# Designing a minibinder against phospholipase A2

The target was phospholipase A2 from *Apis dorsata*.

Target sequence: IIYPGTLWCGHGNVSSSPDELGRFKHTDSCCRSHDMCPDVMSAGESKHGLTNTASHTRLSCDCDDKFYDCLKNSSDTISSYFVGEMYFNILDTKCYKLEHPVTGCGKRTEGRCLNYTVDKSKPKVYQWFDLRKY

Starting binder sequence: SKYERLLKRLIKRAENGESTEELFKEFLIALFFFMKEIERKIRNGLISEEEKEKAYELDDKANEAAEKVLKKLEQ

All structures and outcomes here were computed, not measured, with each effect reflecting how a model rated the predicted interface.

## Step 1: K36L and E67A

If tested, the binder with K36L and E67A should come out far ahead of the starting sequence, which could not be placed reliably on the target. The new L36, on helix 2, grazed target P4, while A67, on helix 3, rested against target T77. Both mutations replaced a long, charged side chain with a nonpolar one, which may have made these surfaces easier to bury, although their contributions could not be separated. The double mutant became the parent sequence, the basis for further mutations.

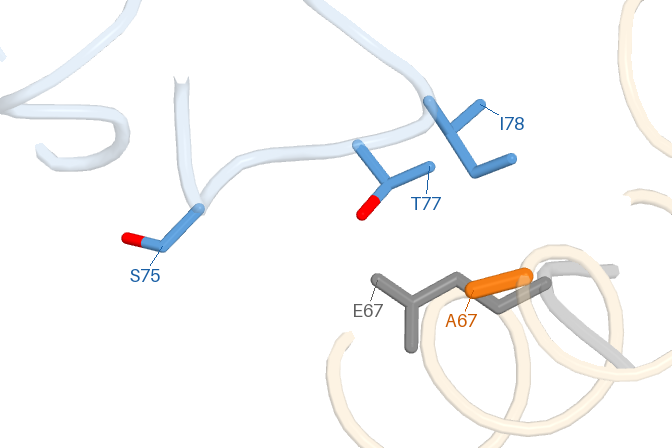
E67A beside target S75, T77 and I78, with the old side chain in gray, the new one in orange and target residues in blue. These views use one predicted model apiece and draw its polar contacts as dashes; the text counts only contacts that most of the models share.

## Step 2: Y56H

Y56H gave a far worse predicted binder. In the parent sequence, Y56 on helix 3 lay against target R23; with histidine there, the complex had no dependable arrangement. Tyrosine offers arginine a broad, electron-rich face, which the smaller, more polar histidine ring probably could not match. Y56 was retained.

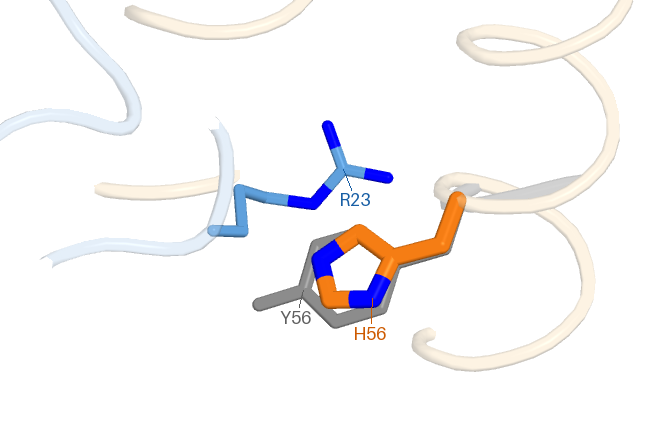
Y56H beside target R23.

## Step 3: F32L and N63M

The binder was changed by F32L and N63M, and predicted binding was impaired. On helix 2, F32 had contacted target I1, Y3, P4 and F82; leucine kept all but I1. On helix 3, M63 preserved the asparagine's contact with target I78 and also reached target F24. Binder L36 settled against target P4, and Y56 gained a backbone hydrogen bond to target R23. Losing the aromatic ring may have outweighed these gains, but neither mutation was made alone. Both were dropped.

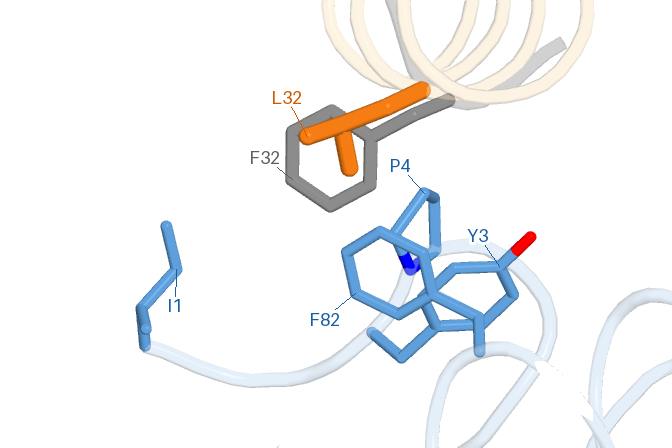
F32L among target I1, Y3, P4 and F82.

## Step 4: A66R

In a test, A66R would be expected to fall far behind the parent sequence. A66, on helix 3, had sat against target I78, and the arginine variant could not be positioned with confidence. A long, charged side chain was probably a poor fit where a methyl group had met a hydrocarbon surface. Alanine stayed.

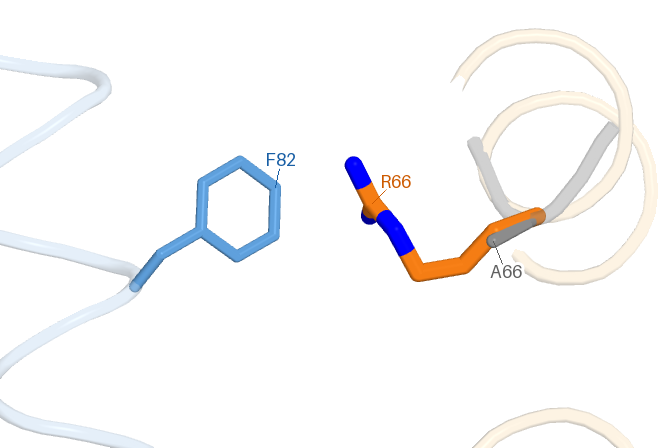
A66R with target F82, showing the old binder overlaid on the new pose.

## Step 5: N63I

N63I left predicted binding about the same. Isoleucine maintained the helix 3 contact with target I78 and added one with target F24. Elsewhere, binder M35 reached target F24, L36 closed in on target P4, and D59 leaned against target R23. A nonpolar residue seemed suited to these neighbors, yet the extra contacts brought no clear benefit, and N63 was kept.

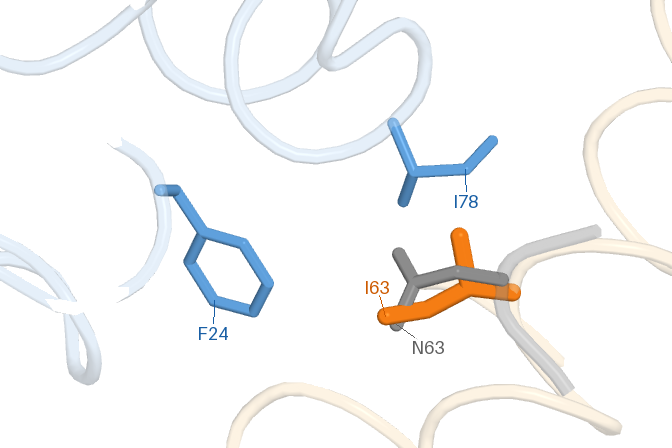
N63I beside target F24 and I78.

## Step 6: E39F and Y56D

The binder received E39F and Y56D. A large loss of predicted binding followed, with no reliable placement on the target. E39, on helix 2, had touched target P4 and hydrogen-bonded to the backbone of target G5, a bond that a phenylalanine side chain cannot make. Y56D removed the ring that had rested against target R23. Either change could have been damaging, and neither was carried forward.

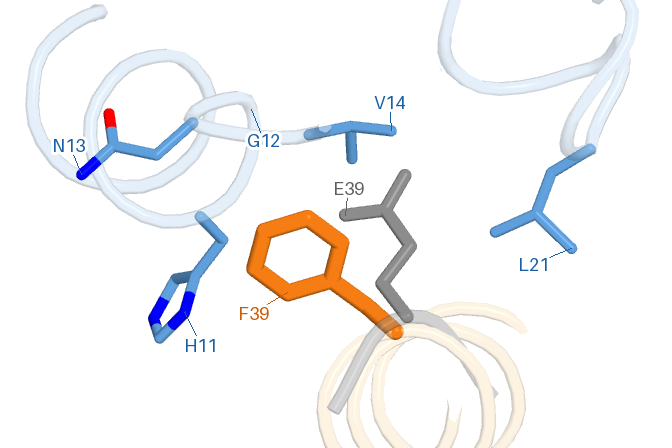
E39F with target H11, G12, N13, V14 and L21, showing the old binder overlaid on the new pose.

## Step 7: F24L

If tested, F24L should come out roughly level with the parent sequence. The binder's F24, on helix 2, had spanned target I78 and Y81, whereas leucine reached only Y81. Meanwhile, binder L36 gained contact with target I1 and P4, and N63 with the target's own F24. These gains may have offset the loss, or the ring's contact with I78 may have mattered little. The mutation was not adopted.

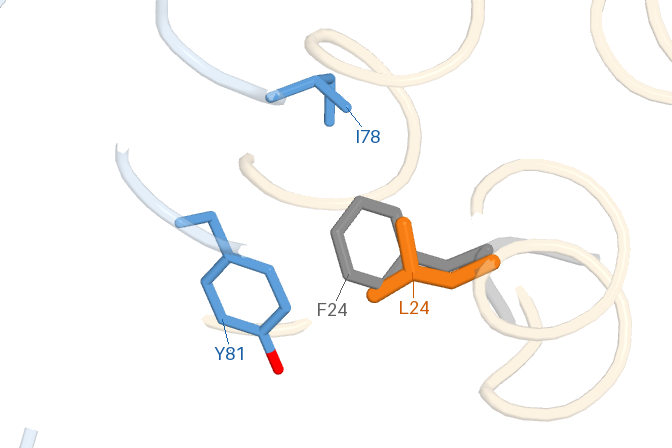
Binder mutation F24L beside target I78 and Y81.

## Step 8: Y56D

Y56D alone made a far worse binder in the prediction. Without the tyrosine against target R23, the binding arrangement again became uncertain. Aspartate can pair with arginine, but its short side chain apparently could not stand in for the ring. This mutation was enough to reproduce the kind of loss seen in step 6, leaving the effect of E39F unknown. The parent sequence stood.

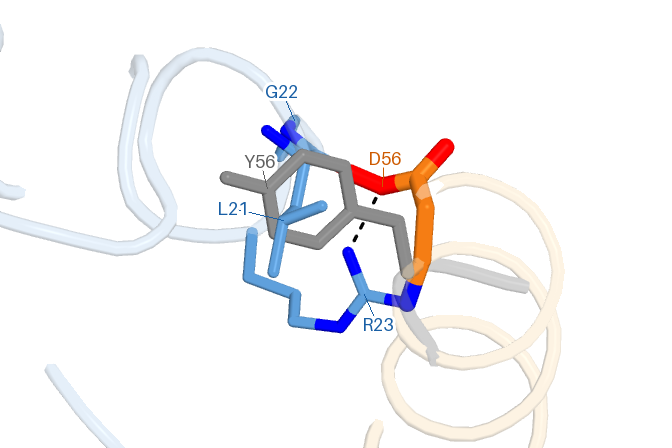
Y56D with target L21, G22 and R23, showing the old binder overlaid on the new pose.

## Step 9: F32T and L36F

Helix 2 was altered by F32T and L36F, and modelled binding weakened. T32 only skimmed target Y3, P4 and F82 and no longer reached I1. F36 lay against target I1 and P4, where leucine had merely brushed P4. Binder L31 gained contact with target I78, and target R23 gained a backbone hydrogen bond with Y56 and contact with D59, but binder L70 lost target Y81. A ring one helical turn away apparently did not replace the ring at position 32. The pair was discarded.

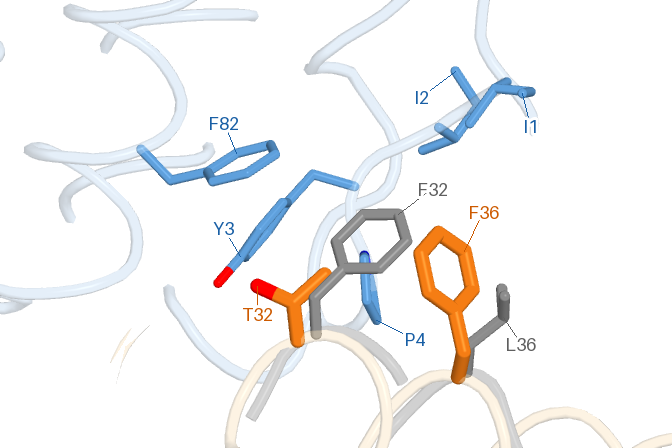
F32T and L36F among target I1, I2, Y3, P4 and F82.

## Step 10: L36M and L58F

Put to a test, L36M with L58F should come out ahead of the parent sequence. M36 made fuller contact with target P4 than leucine had, perhaps because its longer, flexible side chain could follow the proline ring. Position 58, on helix 3, had no consistent target contact before or after. The visible difference was therefore at position 36, although an indirect contribution from F58 remained possible. Both mutations entered the parent sequence.

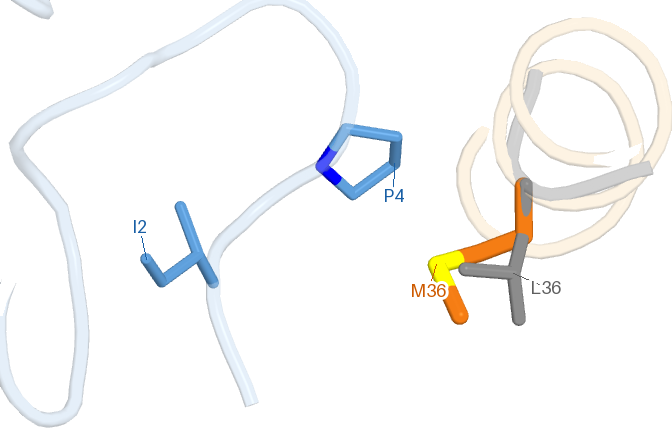
L36M beside target I2 and P4.

## Step 11: F32W and Y56W

F32W with Y56W yielded a far worse predicted binder. F32 had nestled against target Y3, P4 and F82, and Y56 had lain along target R23 and formed a backbone hydrogen bond with it. With both tryptophans, no trustworthy arrangement emerged. Preserving aromatic character was not sufficient, possibly because one or both larger rings did not fit. Neither was kept.

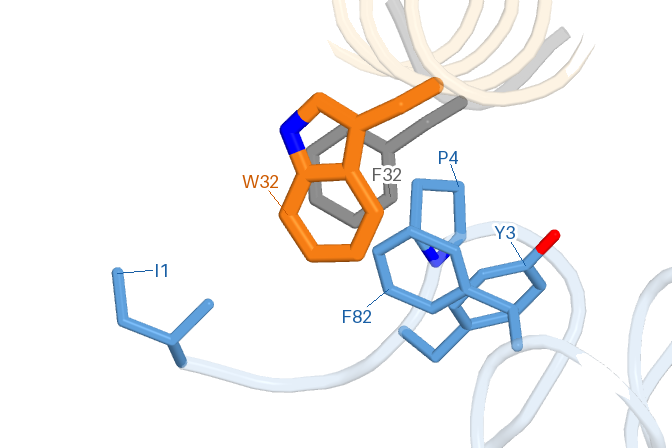
F32W among target I1, Y3, P4 and F82.

## Step 12: M36R

The binder was changed by M36R, with a slight impairment of predicted binding. Arginine still rested against target P4, and binder F32 picked up target I1. The hydrocarbon portion of arginine may have done much of methionine's job, with a small penalty for bringing charge near a nonpolar surface. M36 remained.

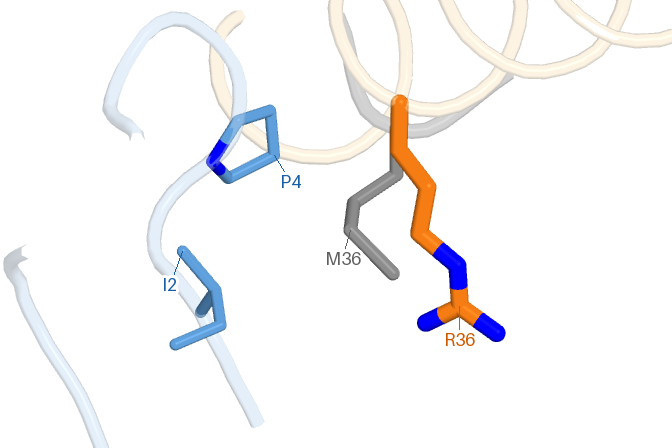
M36R beside target I2 and P4.

## Step 13: F32T and D59F

If tested, F32T with D59F should trail the parent sequence by a wide margin. The mutations removed both the ring that met target Y3, P4 and F82 and the helix 3 carboxylate that formed a salt bridge with target R23. The variant had no well-defined position on the target. F32T had also been present in the milder setback of step 9, hinting that D59F added damage, but the sequences differed elsewhere too. Both mutations were dropped.

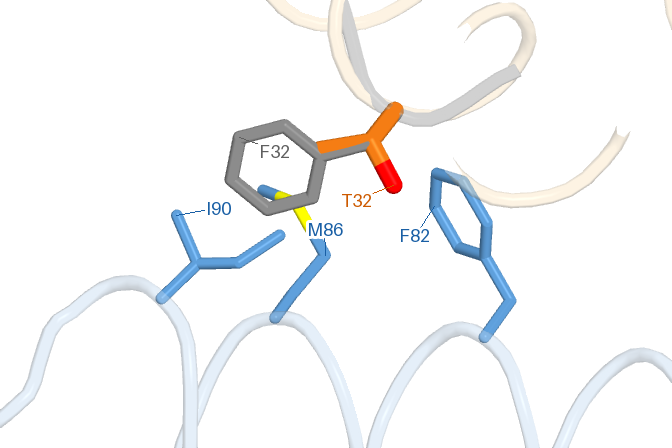
F32T with target F82, M86 and I90, showing the old binder overlaid on the new pose.

## Step 14: M36R and S48T

M36R with S48T produced a worse binder in the model. R36 again preserved methionine's contact with target P4, while binder position 48, in a loop, made no lasting target contact as either serine or threonine. Since M36R alone had cost only a little, S48T appeared to add a penalty that the contacts did not explain. The parent sequence was unchanged.

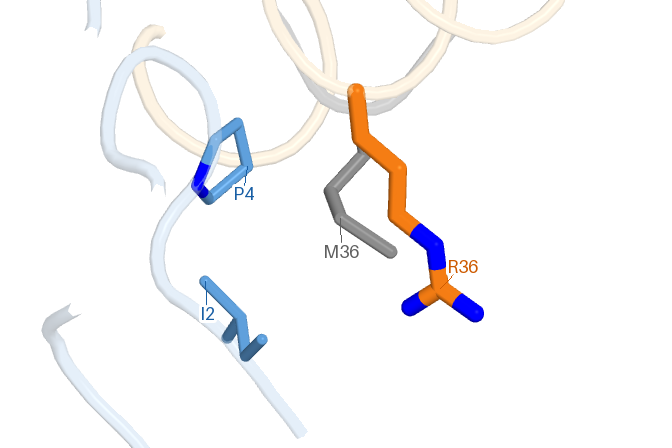
M36R in the double mutant, beside target I2 and P4.

## Step 15: M36V and A67H

The binder took on M36V and A67H, and predicted binding fell sharply. V36 still met target P4. H67 kept alanine's contact with target T77 and added a hydrogen bond to it, while binder D59 gained packing against target R23. These contacts did not account for the decline. Histidine may have crowded a site suited to alanine, or valine, which is less favorable in helices, may have disturbed helix 2. Neither was retained.

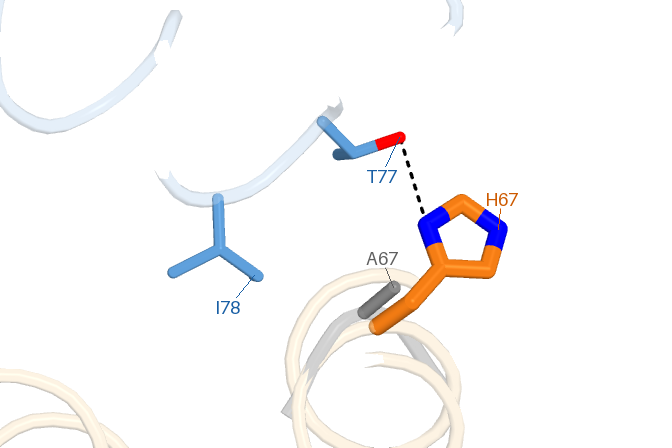
A67H beside target T77 and I78.

## Step 16: E64K

In a test, E64K would be expected to finish about even with the parent sequence. Neither glutamate nor lysine at this helix 3 position consistently touched the target, which probably explained why reversing the charge mattered so little. E64 stayed.

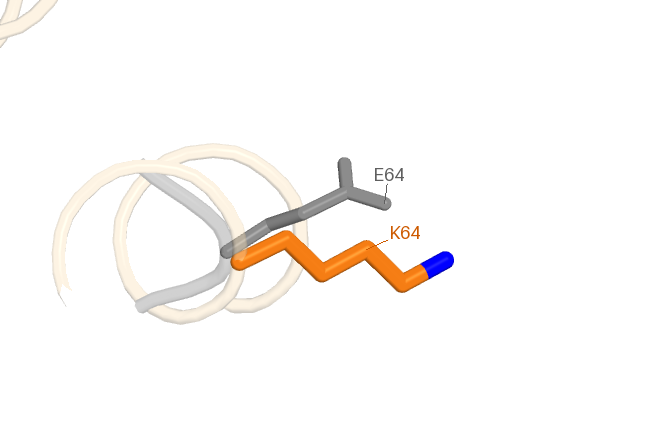
E64K, with no target residue near enough to be drawn.

## Step 17: M35E

M35E gave a far better predicted binder. Methionine at this helix 2 position had contacted target P4. Glutamate preserved that contact, reached target F24 and formed a hydrogen bond to target Y3. Its methylene groups could lie against the nonpolar rings while its carboxylate accepted the bond, a combination that plausibly fixed the binder more precisely. The gain belonged to this single mutation, which joined the parent sequence.

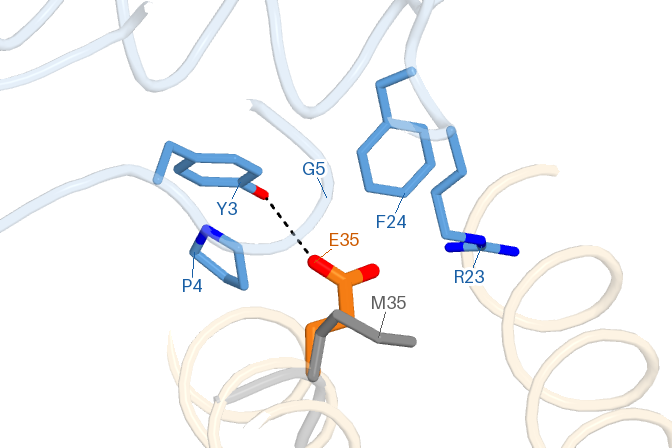
M35E among target Y3, P4, G5, R23 and F24.

## Step 18: E39V and Y56W

The binder was changed by E39V and Y56W. What followed was a large impairment of predicted binding. V39 still touched target P4 but lost glutamate's hydrogen bond to the backbone of target G5. W56 lay against target R23, as tyrosine had. Elsewhere, binder M36 lost its contact with target P4, and D59 lost its salt bridge to target R23. The disturbance thus seemed to spread to neighbors of both mutated residues, and neither mutation could be singled out. Both were rejected.

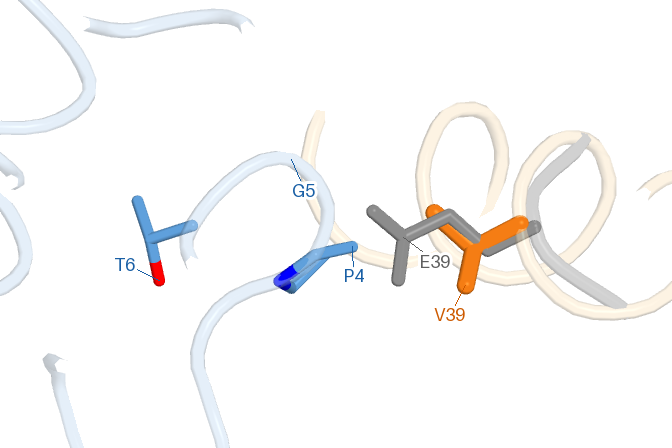
E39V beside target P4, G5 and T6.

## The final design

The best design came from step 17. It differed from the starting sequence by M35E, K36M, L58F and E67A, was predicted to bind far better, and had a confidently modelled interface.

Final binder sequence: SKYERLLKRLIKRAENGESTEELFKEFLIALFFFEMEIERKIRNGLISEEEKEKAYEFDDKANEAAAKVLKKLEQ

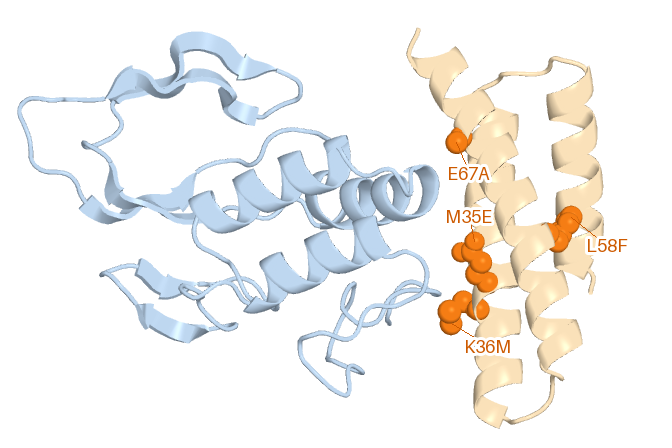
The whole final complex, with the target in pale blue, the binder in pale orange and side chains that differ from the start as orange spheres.

## What this target wants from a binder

At the target's N-terminal loop, the predictions favored nonpolar packing combined with well-placed hydrogen bonds from binder helix 2. F32 covered target Y3 and P4 along with the helical F82, and flexible M36 met target P4. E35 bonded to target Y3 and gave the clearest gain from a single mutation, while E39 bonded to the backbone of target G5. Every variant replacing F32 or E39 fared worse, though each carried a second mutation.

At target R23, the favored arrangement was binder Y56 alongside the acidic D59 and D60, which both formed salt bridges to the arginine. Histidine or aspartate at position 56 was enough to cause a large predicted loss, and both pairs containing tryptophan there also did badly.

Along the target's helix, the predictions favored nonpolar side chains of suitable size. Binder F24, L28 and L70 met target Y81, binder F24, L31 and A66 met target I78, and A67 met target T77. Leucine was tolerated at binder position 24. Alanine was the best-supported choice at positions 66 and 67, although only position 66 was mutated alone.

Overall, the predictions favored keeping the rings at binder positions 32 and 56 and the carboxylates at 35, 39 and 59, while avoiding bulk or charge at 66 and 67. They gave little support to adding contacts for their own sake, since several variants gained contacts without any gain in predicted binding.